Biochemist: A phenylalanine on one of the target's helices, with two more nearby, stands out at this site. The target is a bacterial polymerase nucleotidyl transferase domain-containing protein, and its partner is a 73-residue minibinder.

Target sequence: MALSKDEVIRIANAFLETIRDKQNVRQAYLFGSFAKGTAKPYGDVDLAIVLASSDSSEESPFDESFRIFHEAQEYNSLLEVVCFRQEEFDQDGGAIVKKIKQEGIRLI

Starting binder: SREEAILAFAAEYAYHKAPKTSEFLGIDFEDYLEILLDKALEIARELLKDKNKSDKSIKIKIKFLVTRFIAQQ

The two are predicted to dock like this:
């Protein structure tokens, strides 16, 4: 079953509402196969989440990222989340980050 | 077997992610598929050592770790 662009945006925004206040989300983007998924059944919803940098967090960045990924999968199995710390996302170091900034649909 | 099913899942996930990732990054598909398959199977074998995890939990963690590996490219 192929999802429309509006349906994908609604799914992503609904998930983001469940975590926004508790996860220090600074930015969020839809990217990747989103454009392709509108034409194909069962396409992924690729969601980039940029988290605030925190020096005082008791939860490691790795554990935080996994928890958010797991929550997204439990919320909707089509949601595939990639988390970045703010400093990682601000740096122009990775090809994935560059493409997200160039081609992503900003949700937050 | 459980092991065979989990390894097959990991390989299938790598096949799922490799075409769009290689295109997105501008990397040769066959070269990147080999890298991603190797990594996905390595991840799956490590997770299978934990006999207390459910298949669903292992599968979700495979997806996470493969996706994280991709994001670090």
């Amino acid at each position: 079953m192929a999802l429309s662009k509006d349906e994908v945006i609604r799914i992503a925004n609904a998930f983001l509402e469940t975590i926004r206040d508790k996860q220090n989300v600074r930015q969020a983007y839809l990217f990747g196969s989103f454009a392709k998924g509108t034409a194909k059944p069962y396409g992924d919803v690729d969601l980039a989440i940029v988290l605030a940098s925190s020096d005082s967090s008791e939860e490691s960045p790795f554990d935080e990222s996994f928890r958010i990924f797991h929550e997204a999968q439990e919320y909707n199995s089509l949601l595939e989340v990639v988390c970045f710390r703010q400093e990682e996302f601000d740096q122009d170091g990775g090809a994935i980050v560059k493409k997200i900034k160039q081609e992503g649909i900003r949700l937050i | 077997s459980r092991e065979e099913a989990i390894l097959a899942f990991a390989a299938e996930y790598a096949y799922h992610k490799a075409p769009k990732t290689s295109e997105f990054l501008g990397i040769d598909f066959e070269d990147y598929l080999e890298i991603l398959l190797d990594k996905a199977l390595e991840i799956a074998r490590e997770l299978l050592k934990d006999k207390n995890k459910s298949d669903k939990s292992i599968k979700i963690k495979i997806k996470f770790l493969v996706t994280r590996f991709i994001a670090q490219q």

Structural biologist: That is target Phe69, which joins Phe62 and Phe66 in facing the binder's third helix. The binder's first helix meets the target's acidic Asp44, Asp46 and Glu80. Every structure and binding change here is computed, not measured.

Biochemist: With the starting binder as the current lead, what do p.Glu23Ala, p.Leu25Met and p.Phe64Met do together?

Structural biologist: Predicted binding is far weaker, and the mutant cannot be placed reliably. In the current lead, Glu23 grazes target Lys36, Leu25 rests against target Ala95 and Ile96, and Phe64 nestles among the target's phenylalanines. This mutant alone cannot tell us which edit matters.

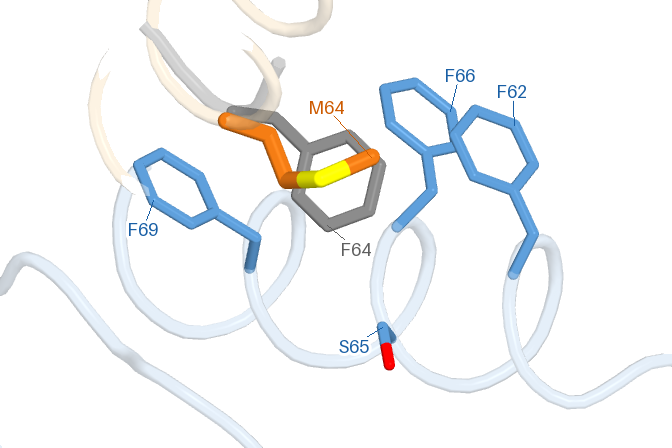
Binder p.Phe64Met by target Phe62, Ser65, Phe66 and Phe69, with the old side chain gray, the new one orange and target residues blue. Throughout, dashed lines are the polar contacts of just the one model drawn; the text counts only contacts that most of the models share.

Biochemist: What about p.His16Lys, in the first helix?

Structural biologist: Predicted binding is about the same. Histidine hydrogen-bonds to target Asp44; lysine still touches it but forms a salt bridge with target Glu80 instead, perhaps an even trade.

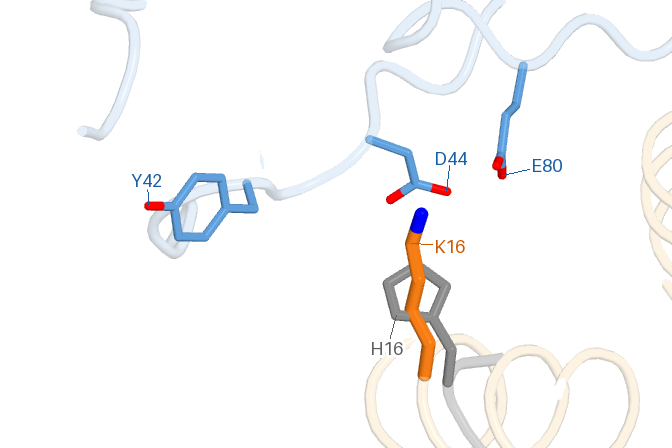
Binder p.His16Lys near target Tyr42, Asp44 and Glu80.

Biochemist: And p.Phe64Met alone?

Structural biologist: It gives far weaker predicted binding. Methionine still reaches target Phe62, Phe66 and Phe69 but loses Ser65. A flat, rigid ring probably fits this aromatic patch better than a flexible chain does. This edit could by itself account for the earlier triple mutant's drop.

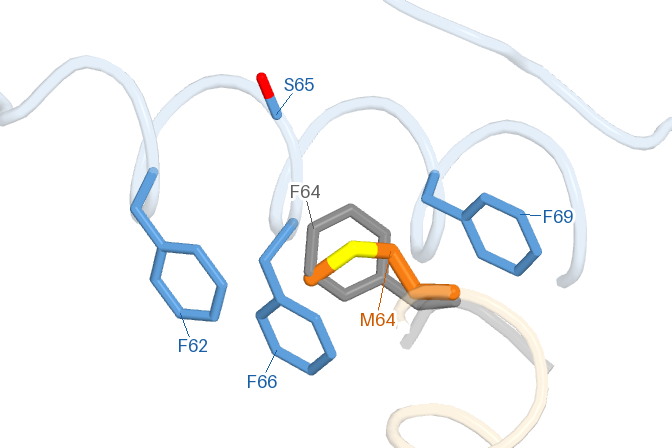
Binder p.Phe64Met among target Phe62, Ser65, Phe66 and Phe69.

Biochemist: How does p.Arg68Phe fare, one turn along the third helix?

Structural biologist: Predicted binding hardly moves. Both side chains lie against target Phe62, so a ring seems to offer little extra. Elsewhere, binder Lys20 loses its salt bridge to target Asp46.

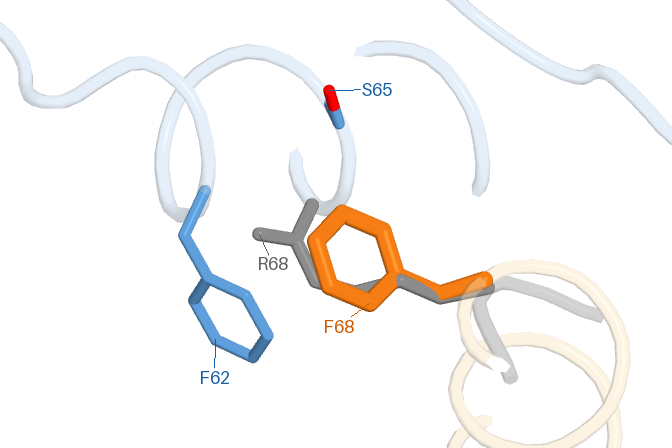
Binder p.Arg68Phe beside target Phe62 and Ser65.

Biochemist: Suppose we combine p.Tyr13Trp, p.Lys17Tyr and p.Lys63Met.

Structural biologist: Predicted binding becomes far weaker, with no dependable placement. In the current lead, Tyr13 hydrogen-bonds to target Glu80, Lys17 pairs with target Asp46 and Glu80, and Lys63 hydrogen-bonds to target Gln73. Removing those polar groups is a plausible cause, though the edits cannot be separated.

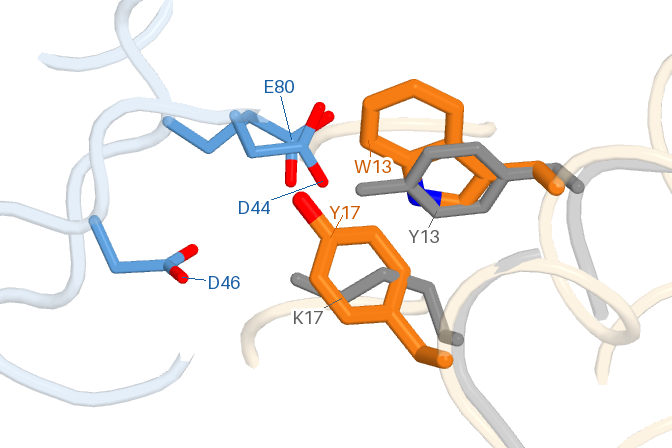
Binder p.Lys17Tyr and p.Tyr13Trp, laid onto the earlier design's pose, near target Asp44, Asp46 and Glu80.

Biochemist: What does p.Lys56Arg do in the third helix?

Structural biologist: It leaves predicted binding much as it is. Lysine's salt bridge with target Glu74 gives way to a glancing contact, suggesting that this pairing contributes little.

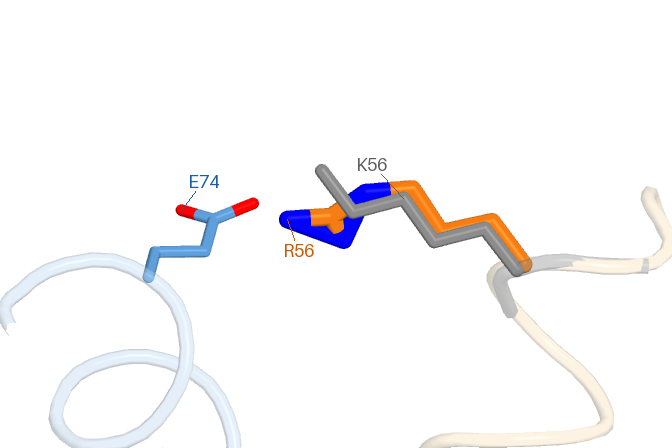
Binder p.Lys56Arg beside target Glu74.

Biochemist: And p.Phe24Met with p.Asp38Asn and p.Arg68Tyr?

Structural biologist: Predicted binding is stronger, and this mutant becomes the current lead. Met24 keeps phenylalanine's contacts with target Phe31, Ile96 and Lys99, Tyr68 stays against target Phe62, and position 38, in the second helix, has no lasting contact either way. Binder Ile70 newly meets target Ile96, but no single edit can take the credit yet.

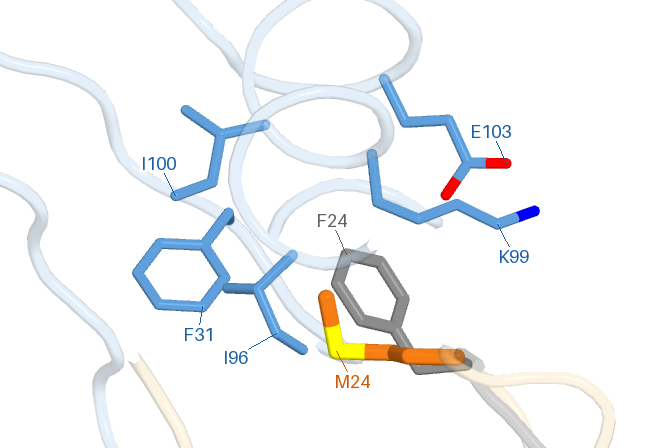
Binder p.Phe24Met near target Phe31, Ile96 and Lys99.

Biochemist: What if p.Met24Phe reverses just that edit?

Structural biologist: Then predicted binding is weaker, so methionine does contribute, and it stays. Phenylalanine touches more of the target, adding Gly32, Lys36 and Ile100, but binder Ile60 loses target Phe69 and binder Ile70 loses target Ile96. I infer that the bulkier ring shifts how the third helix sits.

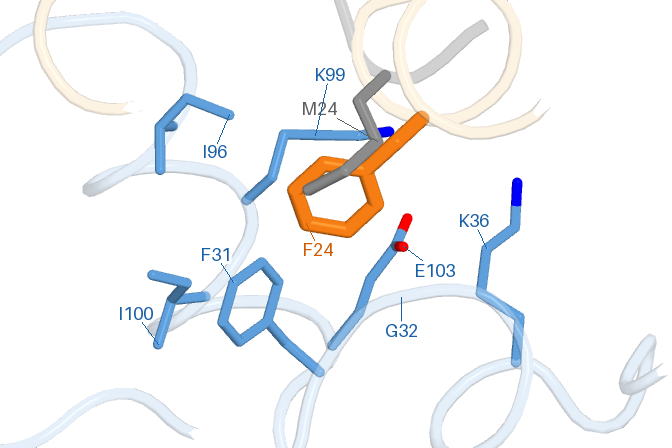
Binder p.Met24Phe among target Phe31, Gly32, Lys36, Ile96, Lys99 and Ile100.

Biochemist: How does p.His16Lys behave in this background?

Structural biologist: There is no real change in predicted binding. Lysine replaces the hydrogen bond to target Asp44 with salt bridges to Asp44 and Glu80. Exposed charge pairs often yield little because water competes for them.

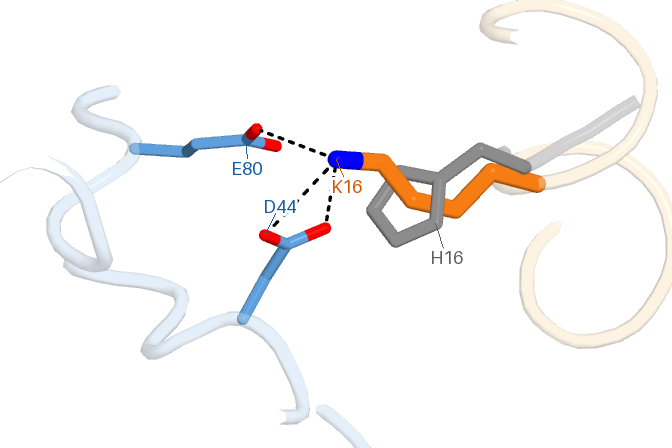
Binder p.His16Lys near target Asp44 and Glu80.

Biochemist: What about p.Thr67Asn, in the third helix?

Structural biologist: Predicted binding holds steady. Both small polar side chains lean on target Phe69, so threonine's branched shape appears dispensable.

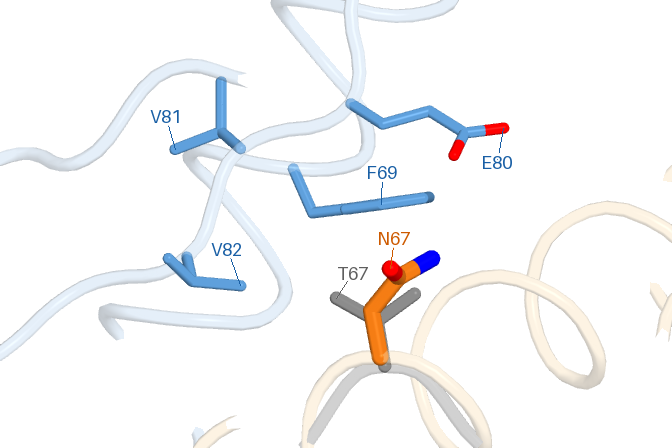
Binder p.Thr67Asn near target Phe69, Glu80, Val81 and Val82.

Biochemist: Take p.Lys17Arg, p.Glu23Asp and p.Ala71Pro together.

Structural biologist: They make predicted binding weaker. Arg17 keeps salt bridges to target Asp46 and Glu80 but loses the one Lys17 makes to Asp44 in the current lead, while Asp23 gains one with target Lys36. Pro71 gives up alanine's contacts with target Val82 and Phe84, and binder Gln73 loses a backbone hydrogen bond to target Ala95. Proline may distort the end of the third helix, but that edit is not isolated.

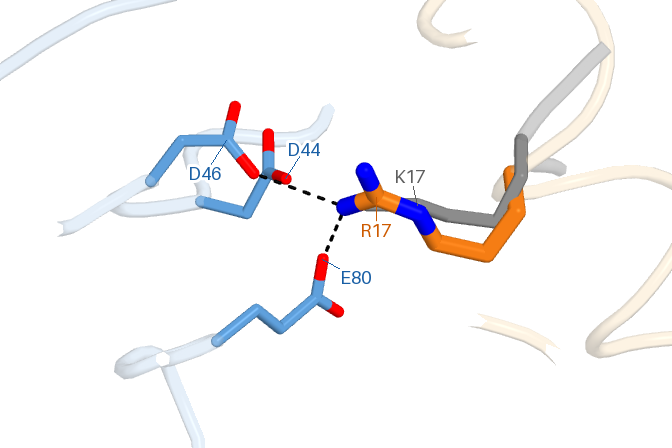
Binder p.Lys17Arg near target Asp44, Asp46 and Glu80.

Biochemist: And p.Pro19Lys, in the first helix?

Structural biologist: Stronger binding is predicted, and this mutant is now the current lead. The contacts don't explain it: neither side chain steadily touches the target, and the binder even loses its Ala71 contact with target Val82 and its Gln73 backbone bond to target Ala95. Removing proline may steady the helix that presents Lys17, Lys20 and Met24, or the added charge may suit the acidic patch.

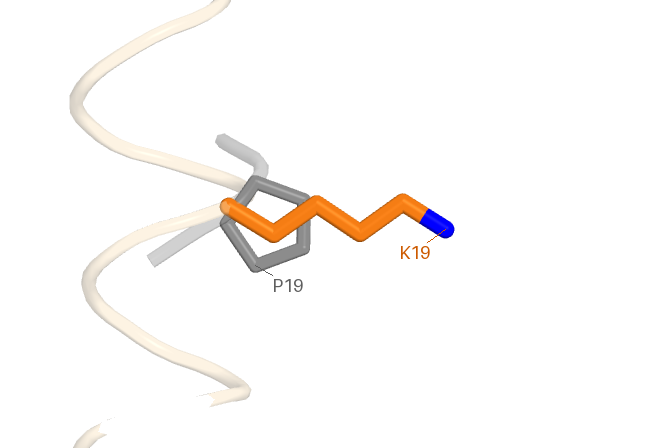
Binder p.Pro19Lys, with no target residue close enough to be drawn.

Biochemist: With Lys19 in place, what does p.His16Lys do?

Structural biologist: Predicted binding again stays level. Lysine trades histidine's hydrogen bond for salt bridges to target Asp44 and Glu80, while binder Lys19 comes near the like-charged target Lys40. Histidine remains.

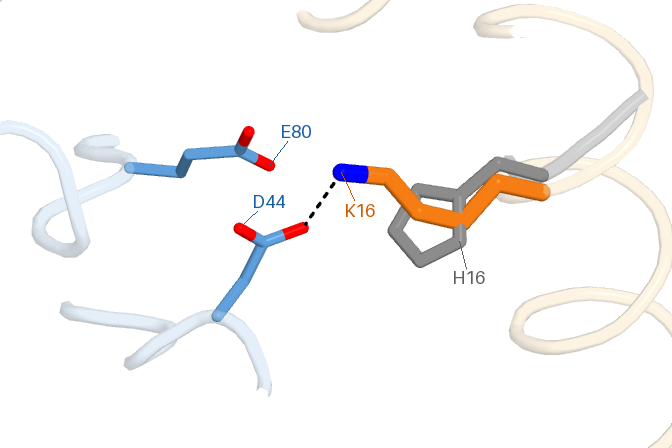
Binder p.His16Lys beside target Asp44 and Glu80.

Biochemist: How about p.Lys61Glu, p.Phe64Tyr and p.Leu65Gln?

Structural biologist: That mutant has weaker predicted binding. Glu61 still touches target Phe66, Gln65 still touches target Phe62, and Tyr64 keeps the ring contacts while adding hydrogen bonds to the backbone of both. Bringing more polar groups against a greasy surface may cost more than those bonds repay, though I cannot single out one edit.

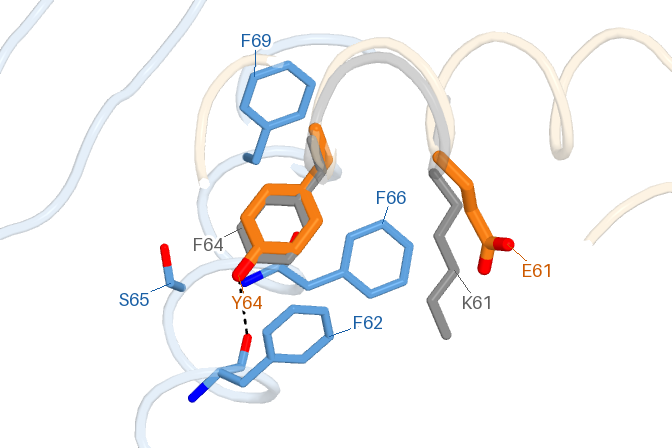
Binder p.Phe64Tyr and p.Lys61Glu by target Phe62, Ser65, Phe66 and Phe69.

Biochemist: What happens with p.Asp31Glu, in the second helix?

Structural biologist: Predicted binding is essentially unchanged. The charge is conserved, and neither side chain makes lasting contact with the target.

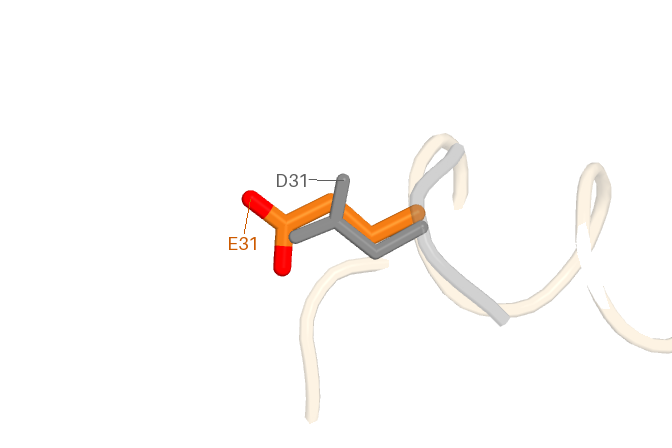
Binder p.Asp31Glu, with no target residue near enough to be drawn.

Biochemist: And p.Ile60Ala, in the third helix?

Structural biologist: Predicted binding comes out weaker. Isoleucine sits against target Phe69 and His70, whereas alanine only brushes them and Phe66, probably leaving a gap. Binder Lys56 also loses target Glu74. Binder Ala71 and Gln73 regain their contacts with target Val82 and Ala95, evidently without compensating.

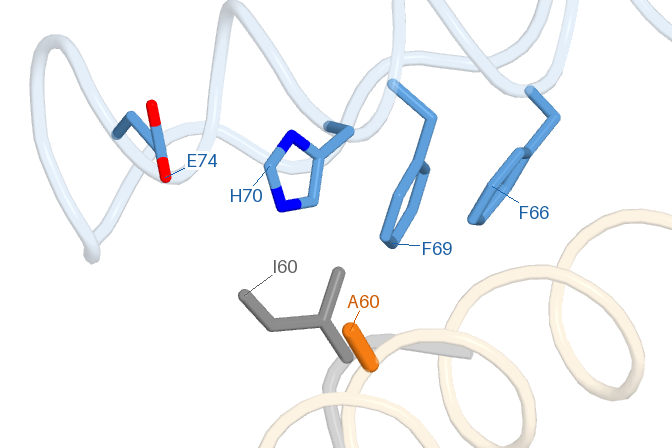
Binder p.Ile60Ala near target Phe66, Phe69, His70 and Glu74.

Biochemist: What about p.Ile60Val?

Structural biologist: Predicted binding matches the current lead closely. Valine keeps the contacts with target Phe69 and His70, so a slightly smaller branched side chain seems sufficient. Isoleucine stays.

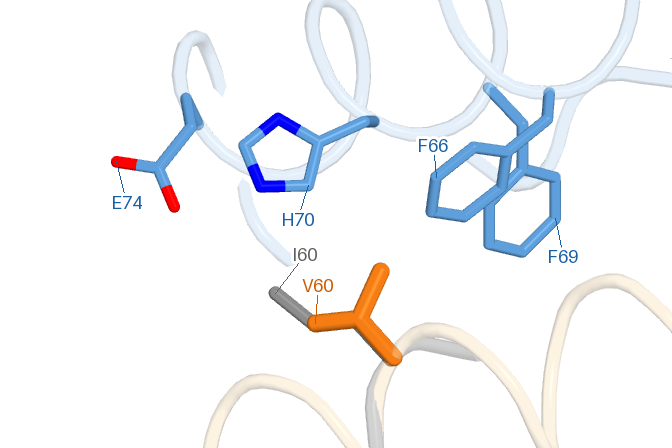
Binder p.Ile60Val near target Phe66, Phe69, His70 and Glu74.

Biochemist: Consider p.Leu25Ala, p.Lys61Arg and p.Leu65Lys together.

Structural biologist: Far weaker binding is predicted, and the mutant's position on the target is uncertain. In the current lead, Leu25 covers target Ala95 and Ile96, Lys61 lies along target Phe66, and Leu65 meets target Phe62. Shrinking one leucine and swapping the other for a charge could undermine both hydrophobic patches, but their shares are unknown.

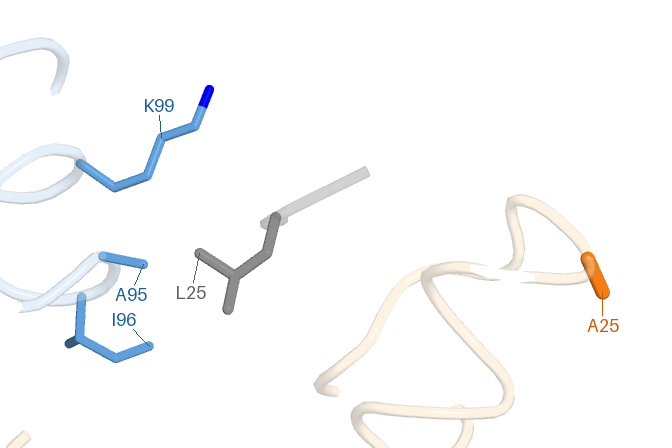
Binder p.Leu25Ala, laid onto the earlier design's pose, near target Ala95, Ile96 and Lys99.

Biochemist: And p.Leu25Ile?

Structural biologist: It makes little difference to predicted binding. Isoleucine keeps target Ala95 but loses Ile96, so a similarly sized hydrophobic side chain appears adequate.

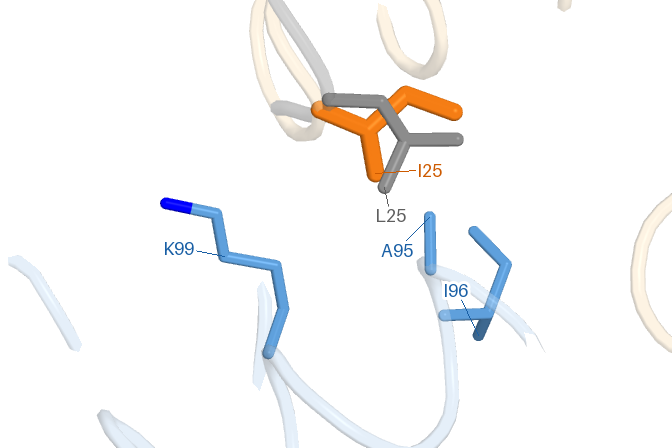
Binder p.Leu25Ile near target Ala95, Ile96 and Lys99.

Biochemist: Which design comes out best overall?

Structural biologist: The current lead, carrying p.Pro19Lys, p.Phe24Met, p.Asp38Asn and p.Arg68Tyr. Its predicted binding is far stronger than the starting binder's, and its interface is modelled with confidence.

Final binder: SREEAILAFAAEYAYHKAKKTSEMLGIDFEDYLEILLNKALEIARELLKDKNKSDKSIKIKIKFLVTYFIAQQ

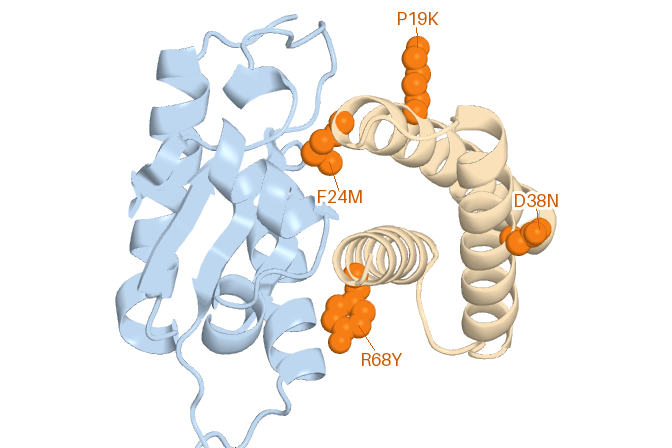
The whole final complex, with the target pale blue, the binder pale orange and side chains that differ from the start as orange spheres.

Biochemist: So what does this target want from a binder?

Structural biologist: The predictions favor phenylalanine at binder position 64, set among target Phe62, Phe66 and Phe69, with isoleucine or valine at 60 and leucine kept at 65. On the first helix, they favor methionine over phenylalanine at 24, against target Phe31 and Lys99, leucine or isoleucine at 25, and lysine over proline at 19. Binder Tyr13, Lys17 and Lys20 supply hydrogen bonding and positive charge to the target's acidic patch, though none is tested alone. Positions 16, 31, 56, 67 and 68 tolerate the alternatives tried.

The predictions argue against methionine at 64 and alanine at 60. Less certainly, since those edits come in groups, they discourage proline at 71, alanine at 25, added polarity against the target's phenylalanines and stripping polar groups from the acidic patch's partners. Extra contacts or salt bridges do not by themselves bring stronger predicted binding.